Designing a minibinder against a plasmid stabilization protein

The target was a plasmid stabilization protein from Pseudidiomarina, or possibly one domain of it. Its binding site ran along a helical surface of mixed hydrophobic and charged residues, bordered by a short strand and by a proline-rich loop near the end of the chain.

Target sequence: MIFWEMDALQDRFEFYRFIHAENPIAAERADVHLVKAIQRLEQFPELGVKRPDLPGRFLVIPSLSLTVLYTHELKEAVTTVYILRAWHEKRHYPPPFKQPSANS

The starting minibinder, 66 residues long: MTEAQRRRAERIIRDADSEALKEQFRRFLAQFARDTRGWSAEVRERELQRLLNLMDRIAEDARARR

Predicted complex (target, then binder):
Amino acid sequence: MIFWEMDALQDRFEFYRFIHAENPIAAERADVHLVKAIQRLEQFPELGVKRPDLPGRFLVIPSLSLTVLYTHELKEAVTTVYILRAWHEKRHYPPPFKQPSANS
Amino acid sequence: MTEAQRRRAERIIRDADSEALKEQFRRFLAQFARDTRGWSAEVRERELQRLLNLMDRIAEDARARR
């Protein structure tokens, strides 16, 4: 089971805006890819790297240049994953939406 | 925004799982509207459709928190 914290949903929207400024189709595909990568955590909750100085684990999604902070728990044979944050390597404040070119 | 898109946006917001998410969606739409004021209507309507699709996916994922 996957739970998104509100901060992670805001991060997801900002990631979409960041990619959309370059390519709207790529932004849509990137969000679908992000969700699919996170869904793997239900089966493989320890896929992300545990860091001793931080709570939870970091899943790196290299194709998106995105890192996801999450925690997980096993309760009554059910794995629950909590998506806490997602940030892009380039940490820029998302630009305004940009009109796609006539070619797009 | 077309009338159909307005109704879809209102439905997504109405059905959102929490008041925090509803407010977040209102902010997404306000940001989009501000950023696209100079766009052609055709392009703005097409890209609004993509934003509404994202909001639907976010709302669906938020409901899985039960």
């Amino acid at each position: 089971m996957i739970f998104w914290e509100m901060d992670a949903l805001q991060d997801r929207f900002e990631f979409y805006r960041f990619i959309h400024a370059e390519n709207p189709i790529a932004a849509e595909r990137a969000d679908v890819h992000l969700v699919k990568a996170i869904q793997r955590l239900e089966q493989f909750p320890e896929l992300g790297v545990k860091r001793p100085d931080l709570p939870g684990r970091f899943l790196v999604i290299p194709s998106l240049s995105l890192t996801v902070l999450y925690t997980h728990e096993l309760k009554e044979a059910v794995t629950t994953v909590y998506i806490l944050r997602a940030w892009h390597e380039k940490r820029h404040y998302p630009p305004p939406f940009k009109q796609p070119s006539a070619n797009s | 925004m077309t009338e159909a898109q307005r109704r879809r946006a209102e439905r997504i917001i109405r059905d959102a799982d929490s008041e925090a998410l509803k407010e977040q969606f209102r902010r997404f739409l306000a940001q989009f509207a501000r950023d696209t004021r100079g766009w052609s209507a055709e392009v703005r309507e097409r890209e609004l459709q993509r934003l509404l699709n994202l909001m639907d996916r976010i709302a669906e994922d938020a409901r899985a928190r039960r």

All structures and binding effects described here were computed, not measured, and may be mistaken.

The binder faced the site with its second and third helices and the loop between them. Helix 2 ran past target M6, Q10, F13 and R17, the loop lay against target residues F97 to P100, and helix 3 returned past target H20, Y16 and R12. A script chose the mutations and applied them to the best binder so far, called the parent sequence.

The first mutant combined Q to L at position 24 with R to Y at position 57. Binder Q24 had touched target M6 and hydrogen-bonded to Q10, while binder R57 had formed salt bridges with target E28 and D31, close to the like-charged R12. The result was a large predicted loss, and neither mutation was kept. The mutant could not be placed reliably on the target. Losing the salt bridges was a plausible cause, though the mutations were not separated here.

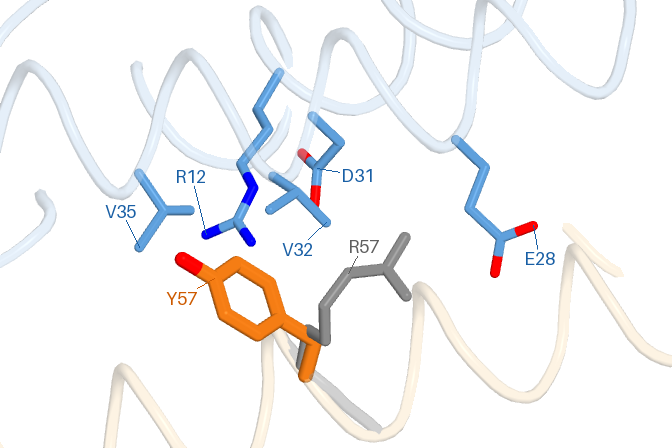
R to Y at position 57, overlaid on the parent's pose, with the old side chain in gray, the new one in orange and target residues including R12, E28 and D31 in blue. Each close-up shows one of several predicted models, with close polar atoms joined by dashes; a bond that most other predictions lack is treated as absent in the text.

Next came F to E at position 28 with A to I at position 62. Binder F28 had rested against target F13, and binder A62, on helix 3, had only grazed target L9. Predicted binding was improved, and both mutations entered the parent sequence. The glutamate kept the contact with target F13 and added a salt bridge to R17, while the isoleucine still only grazed L9. Binder Q24 and F25 also met target F13 and binder L51 reached target F97, although binder L21 left target M6. The new charge pair offered the simplest explanation, but either mutation could have contributed.

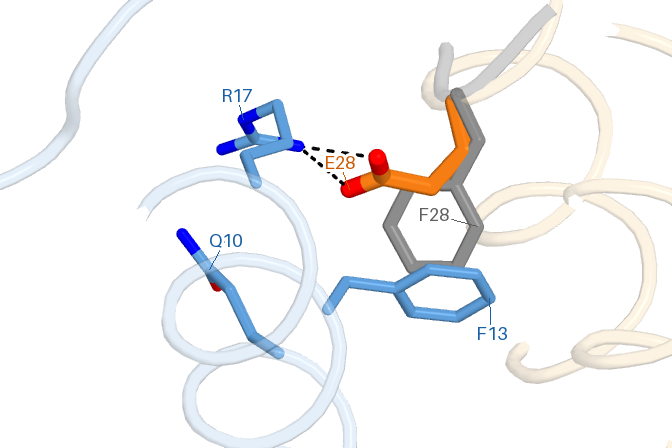
F to E at position 28, with target Q10, F13 and R17.

Further along helix 2, Q to W at position 31 replaced a glutamine that lay against target F97 in the parent sequence. This mutant was predicted to bind much more weakly and was dropped. The tryptophan leaned on target R17 instead. Its bulk may have been awkward beside the charge pair, but the contacts did not explain so large a loss.

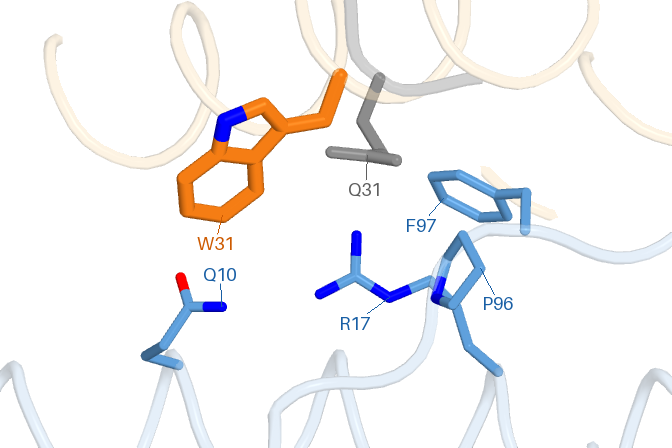
Q to W at position 31, with target Q10, R17, P96 and F97.

On helix 3, L to F at position 51 enlarged a side chain that touched target F13 and F97. The mutation was predicted to stabilize the complex and was carried forward. Phenylalanine kept both neighbors and also reached target Y16. A broad, flat ring probably filled the space among these aromatic residues better than leucine had.

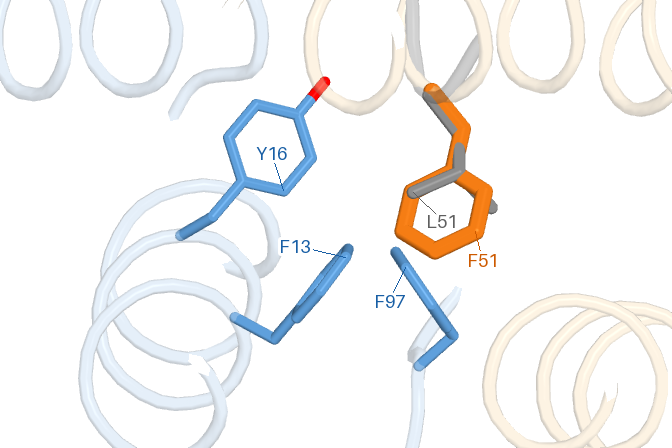
L to F at position 51, with target F13, Y16 and F97.

Another mutant carried I to L at position 58, where the isoleucine sat against target L9, R12 and F13. Predicted binding was sharply reduced, so isoleucine stayed. Leucine held on to target R12 and F13 but lost L9, while binder L21 regained target M6. The two side chains are the same size and differ in where they branch, which suggested that this spot was sensitive to shape.

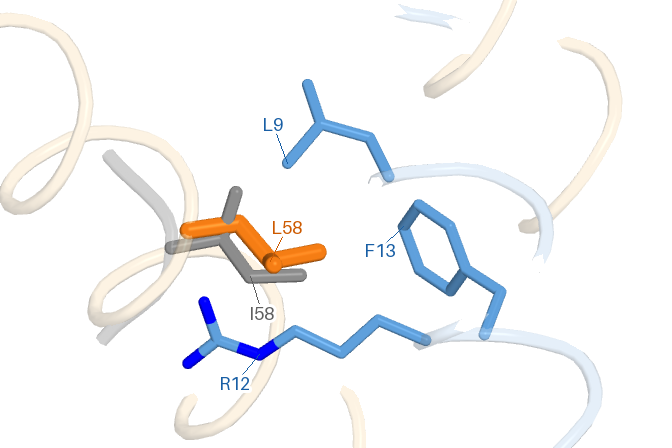
I to L at position 58, with target L9, R12 and F13.

Q to L at position 24 was then paired with I to W at position 58. The glutamine had touched target M6 and F13, and the isoleucine target L9, R12 and F13. Together the mutations gave a large predicted loss and were not kept. Binder L24 met target L9 and F13. The tryptophan retained target R12 and F13 and hydrogen-bonded to D31, but it missed L9. That echo of the previous mutant pointed to position 58, without proving it responsible.

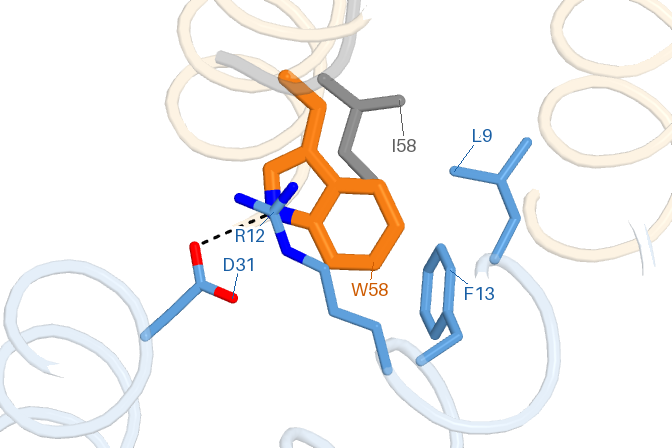
I to W at position 58, with target L9, R12, F13 and D31.

The following mutant joined F to R at position 25 with D to W at position 61. Binder F25 had contacted target F13, and binder D61 had made a salt bridge with target R12. The pair was predicted to destabilize the complex severely and was discarded. No dependable bound arrangement emerged. Putting a charge in a hydrophobic patch and removing an arginine's acidic partner could each have been costly.

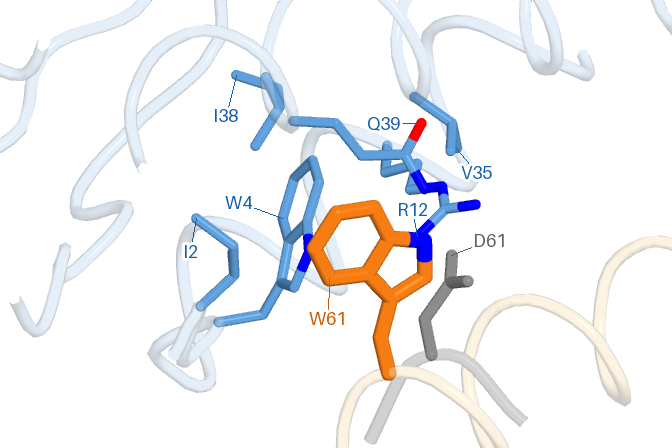
D to W at position 61, with target residues including W4, R12 and V35.

Around the binder's loop, D to F at position 35 came with W to Q at position 39. The aspartate had touched target P96 and F97 and hydrogen-bonded to the F97 backbone, and the tryptophan had covered target H20, F97, K98 and Q99. Predicted binding was reduced, leaving the parent sequence in place. The phenylalanine turned to target R17, H20 and A21, and the glutamine found no lasting partner. Both positions had let go of the target's loop, which may have accounted for the loss.

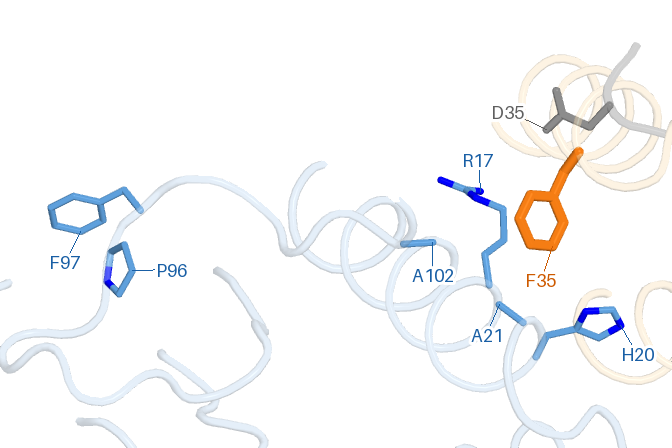
D to F at position 35, with target residues including R17, H20, P96 and F97.

Back on helix 3, I to Q at position 58 put a polar amide where isoleucine had met target L9, R12 and F13. A large predicted loss followed, and the mutation was dropped. The binder settled in a different arrangement, with the glutamine against target V60 and hydrogen-bonded to its backbone. An amide was probably a poor match for the original, largely nonpolar patch.

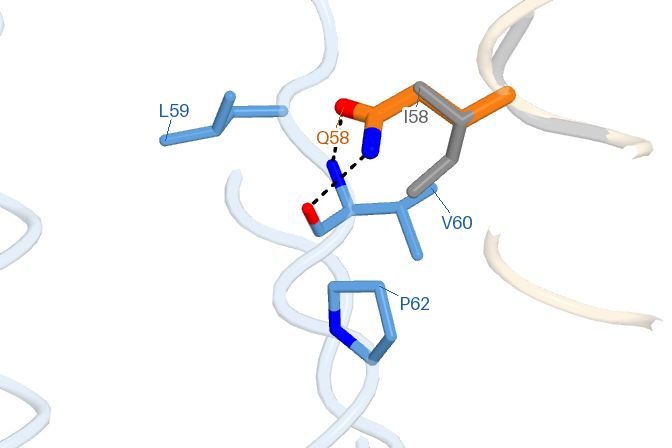
I to Q at position 58, with the parent binder overlaid on the mutant's pose beside target L59, V60 and P62.

Early in helix 2, A to I at position 20 changed a small residue next to target M6. This mutant was predicted to bind more weakly and was set aside. Isoleucine still touched target M6, but binder Q24 no longer did. Branching close to the backbone may have crowded that neighbor, though contacts gained elsewhere with target P100 and E28 left the cause unclear.

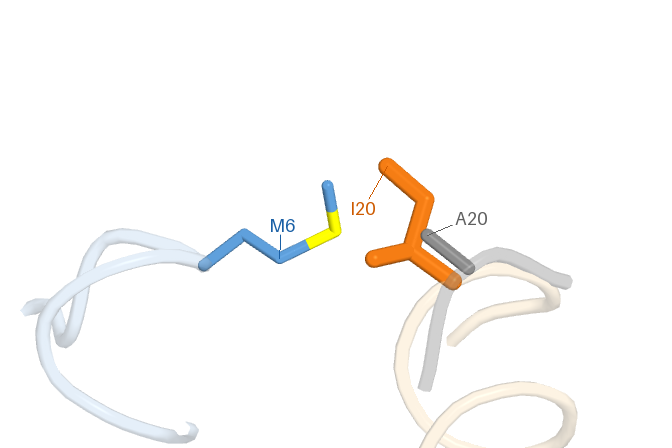
A to I at position 20, with target M6.

Q to L at position 24 then appeared alone, replacing the glutamine that lay against target M6 and F13. The mutant was predicted to bind more tightly and became the parent sequence. Leucine spanned target M6, L9, Q10 and F13. Binder R27 also gained a hydrogen bond to target Q10, and binder V43 and E47 reached target P100. A nonpolar side chain seemed to suit this mostly hydrophobic patch. The two earlier losses that included this mutation therefore probably came from its partners, tyrosine at position 57 and tryptophan at position 58.

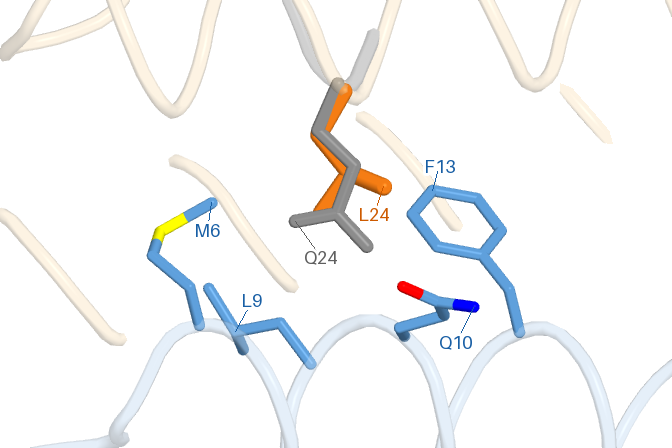
Q to L at position 24, with target M6, L9, Q10 and F13.

With A to E at position 20, an acid replaced the alanine beside target M6. Predicted binding was essentially unchanged, and alanine stayed. The glutamate still touched M6, while binder R27 lost its hydrogen bond to target Q10. Being flexible and unbranched near the backbone, glutamate may have been easier to accommodate than isoleucine.

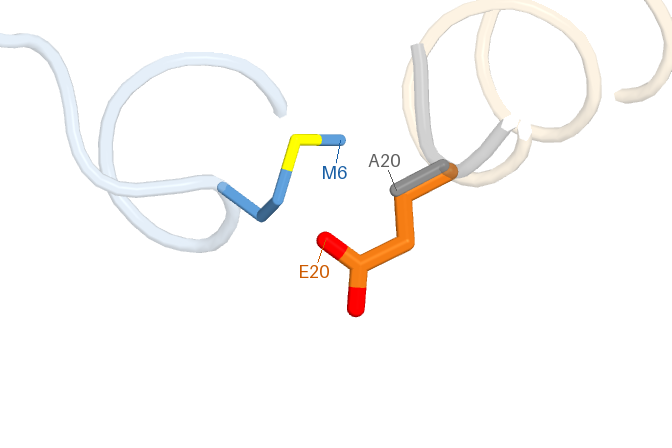
A to E at position 20, with target M6.

In the binder's loop, W to K at position 39 swapped out a ring system that lay along target F97 to P100. There was no clear predicted gain or loss, so the parent sequence stood. Lysine merely brushed target H20, binder F32 left target F97, and binder D35 lost target P96 and its hydrogen bond to the F97 backbone. Meanwhile, binder Q31, F32 and R50 gained contacts with target R17, H20 and E28, respectively. These may have compensated, and the tryptophan looked less essential than its broad footprint had suggested.

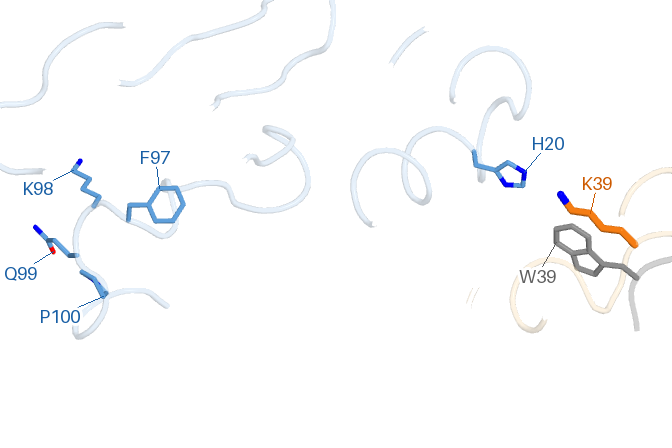
W to K at position 39, with target H20, F97, K98, Q99 and P100.

Early in helix 3, V to T at position 43 altered a valine resting on target P100. The mutant was predicted to bind about as tightly as the parent sequence and was not adopted. Threonine kept the proline contact, probably because it is shaped much like valine. The hydrogen bond from binder R27 to target Q10 disappeared again without evident cost.

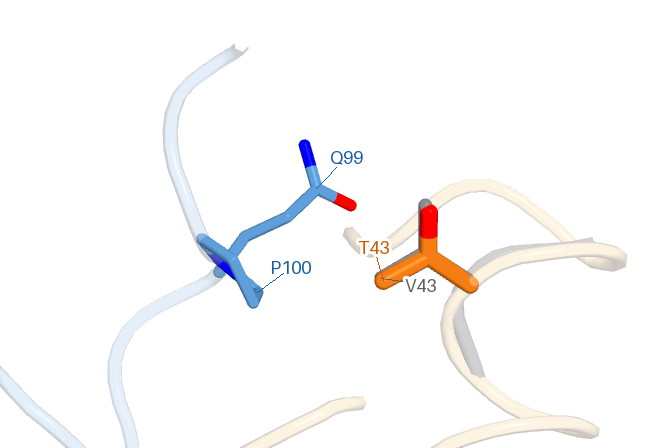
V to T at position 43, with target Q99 and P100.

I to R at position 58 introduced a long, charged side chain where isoleucine touched target L9, R12 and F13. Predicted binding fell steeply, and isoleucine was retained. The modelling gave no trustworthy placement for the binder. A positive charge was likely unwelcome among hydrophobic residues and beside the target's own arginine.

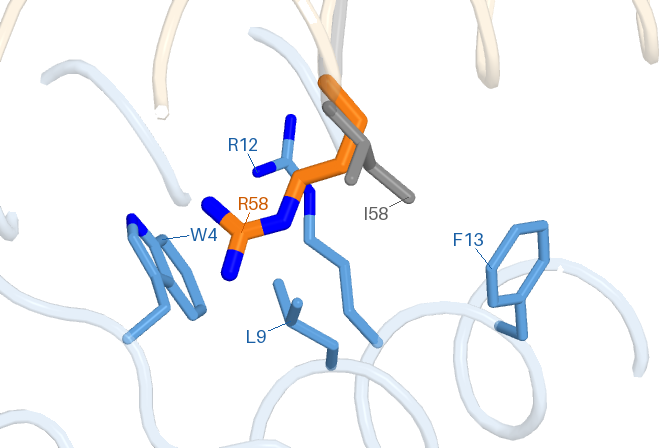
I to R at position 58, overlaid on the parent's pose, with target W4, L9, R12 and F13.

On helix 2, E to A at position 28 was combined with D to E at position 35. Binder E28 had touched target F13 and paired with R17, while binder D35 had held target P96 and F97. The combination was predicted to destabilize the complex and was not kept. Alanine still touched target F13, and the new glutamate took over the salt bridge to R17 while keeping its loop contacts. However, binder L24 lost target M6 and binder R27 lost its bond to target Q10. The charge pair may have worked better from position 28, although neither mutation was tested alone.

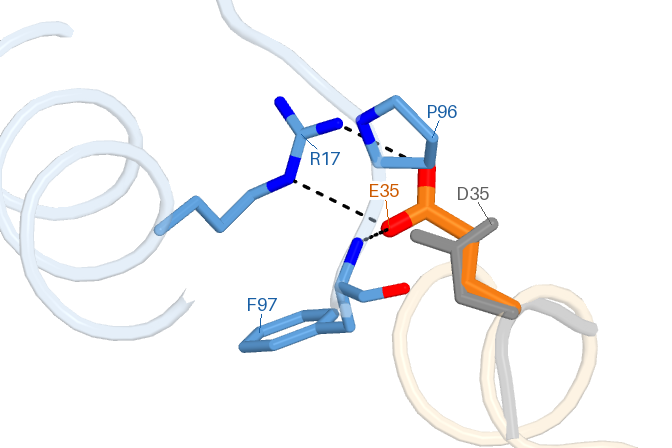
D to E at position 35, with target R17, P96 and F97.

The best design overall carried Q to L at position 24, F to E at position 28, L to F at position 51 and A to I at position 62. It was predicted to bind far more tightly than the starting minibinder, with a confidently modelled interface in which binder I62 lay against target W4.

Final sequence: MTEAQRRRAERIIRDADSEALKELFRRELAQFARDTRGWSAEVRERELQRFLNLMDRIAEDIRARR

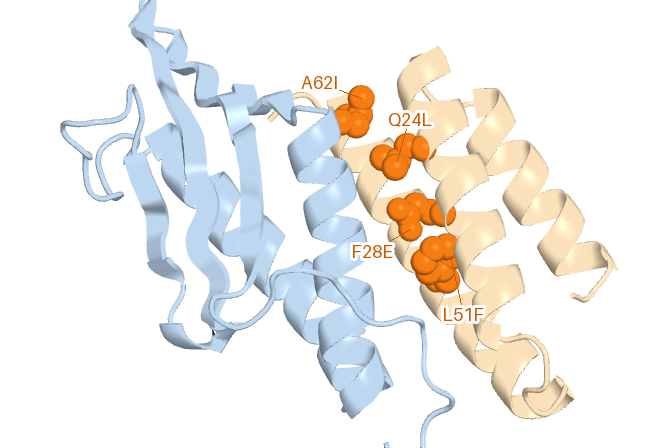
The whole final complex, with the target in pale blue, the binder in pale orange and the side chains that differ from the start as orange spheres.

For this target, the predictions favored a hydrophobic core built around target F13. That meant leucine at binder position 24 against target M6 and L9, phenylalanine at position 51 among target F13, Y16 and F97, and isoleucine at position 58 reaching target L9, supported by binder F25, L54 and M55. Around the core, the favored designs kept complementary charges: binder E28 for target R17, binder R57 for target E28 and D31, and binder D61 for target R12. They also kept binder D35 against the target's loop, though all four charged positions were changed only in double mutants.

Binder positions 39 and 43 were more forgiving, accepting lysine and threonine with little predicted change, and position 20 tolerated glutamate but not isoleucine. The predictions argued against tryptophan at position 31 and, less directly, against trading the charged rim for aromatic residues. Most consistently, they disfavored replacing binder I58, where even leucine brought a large predicted loss.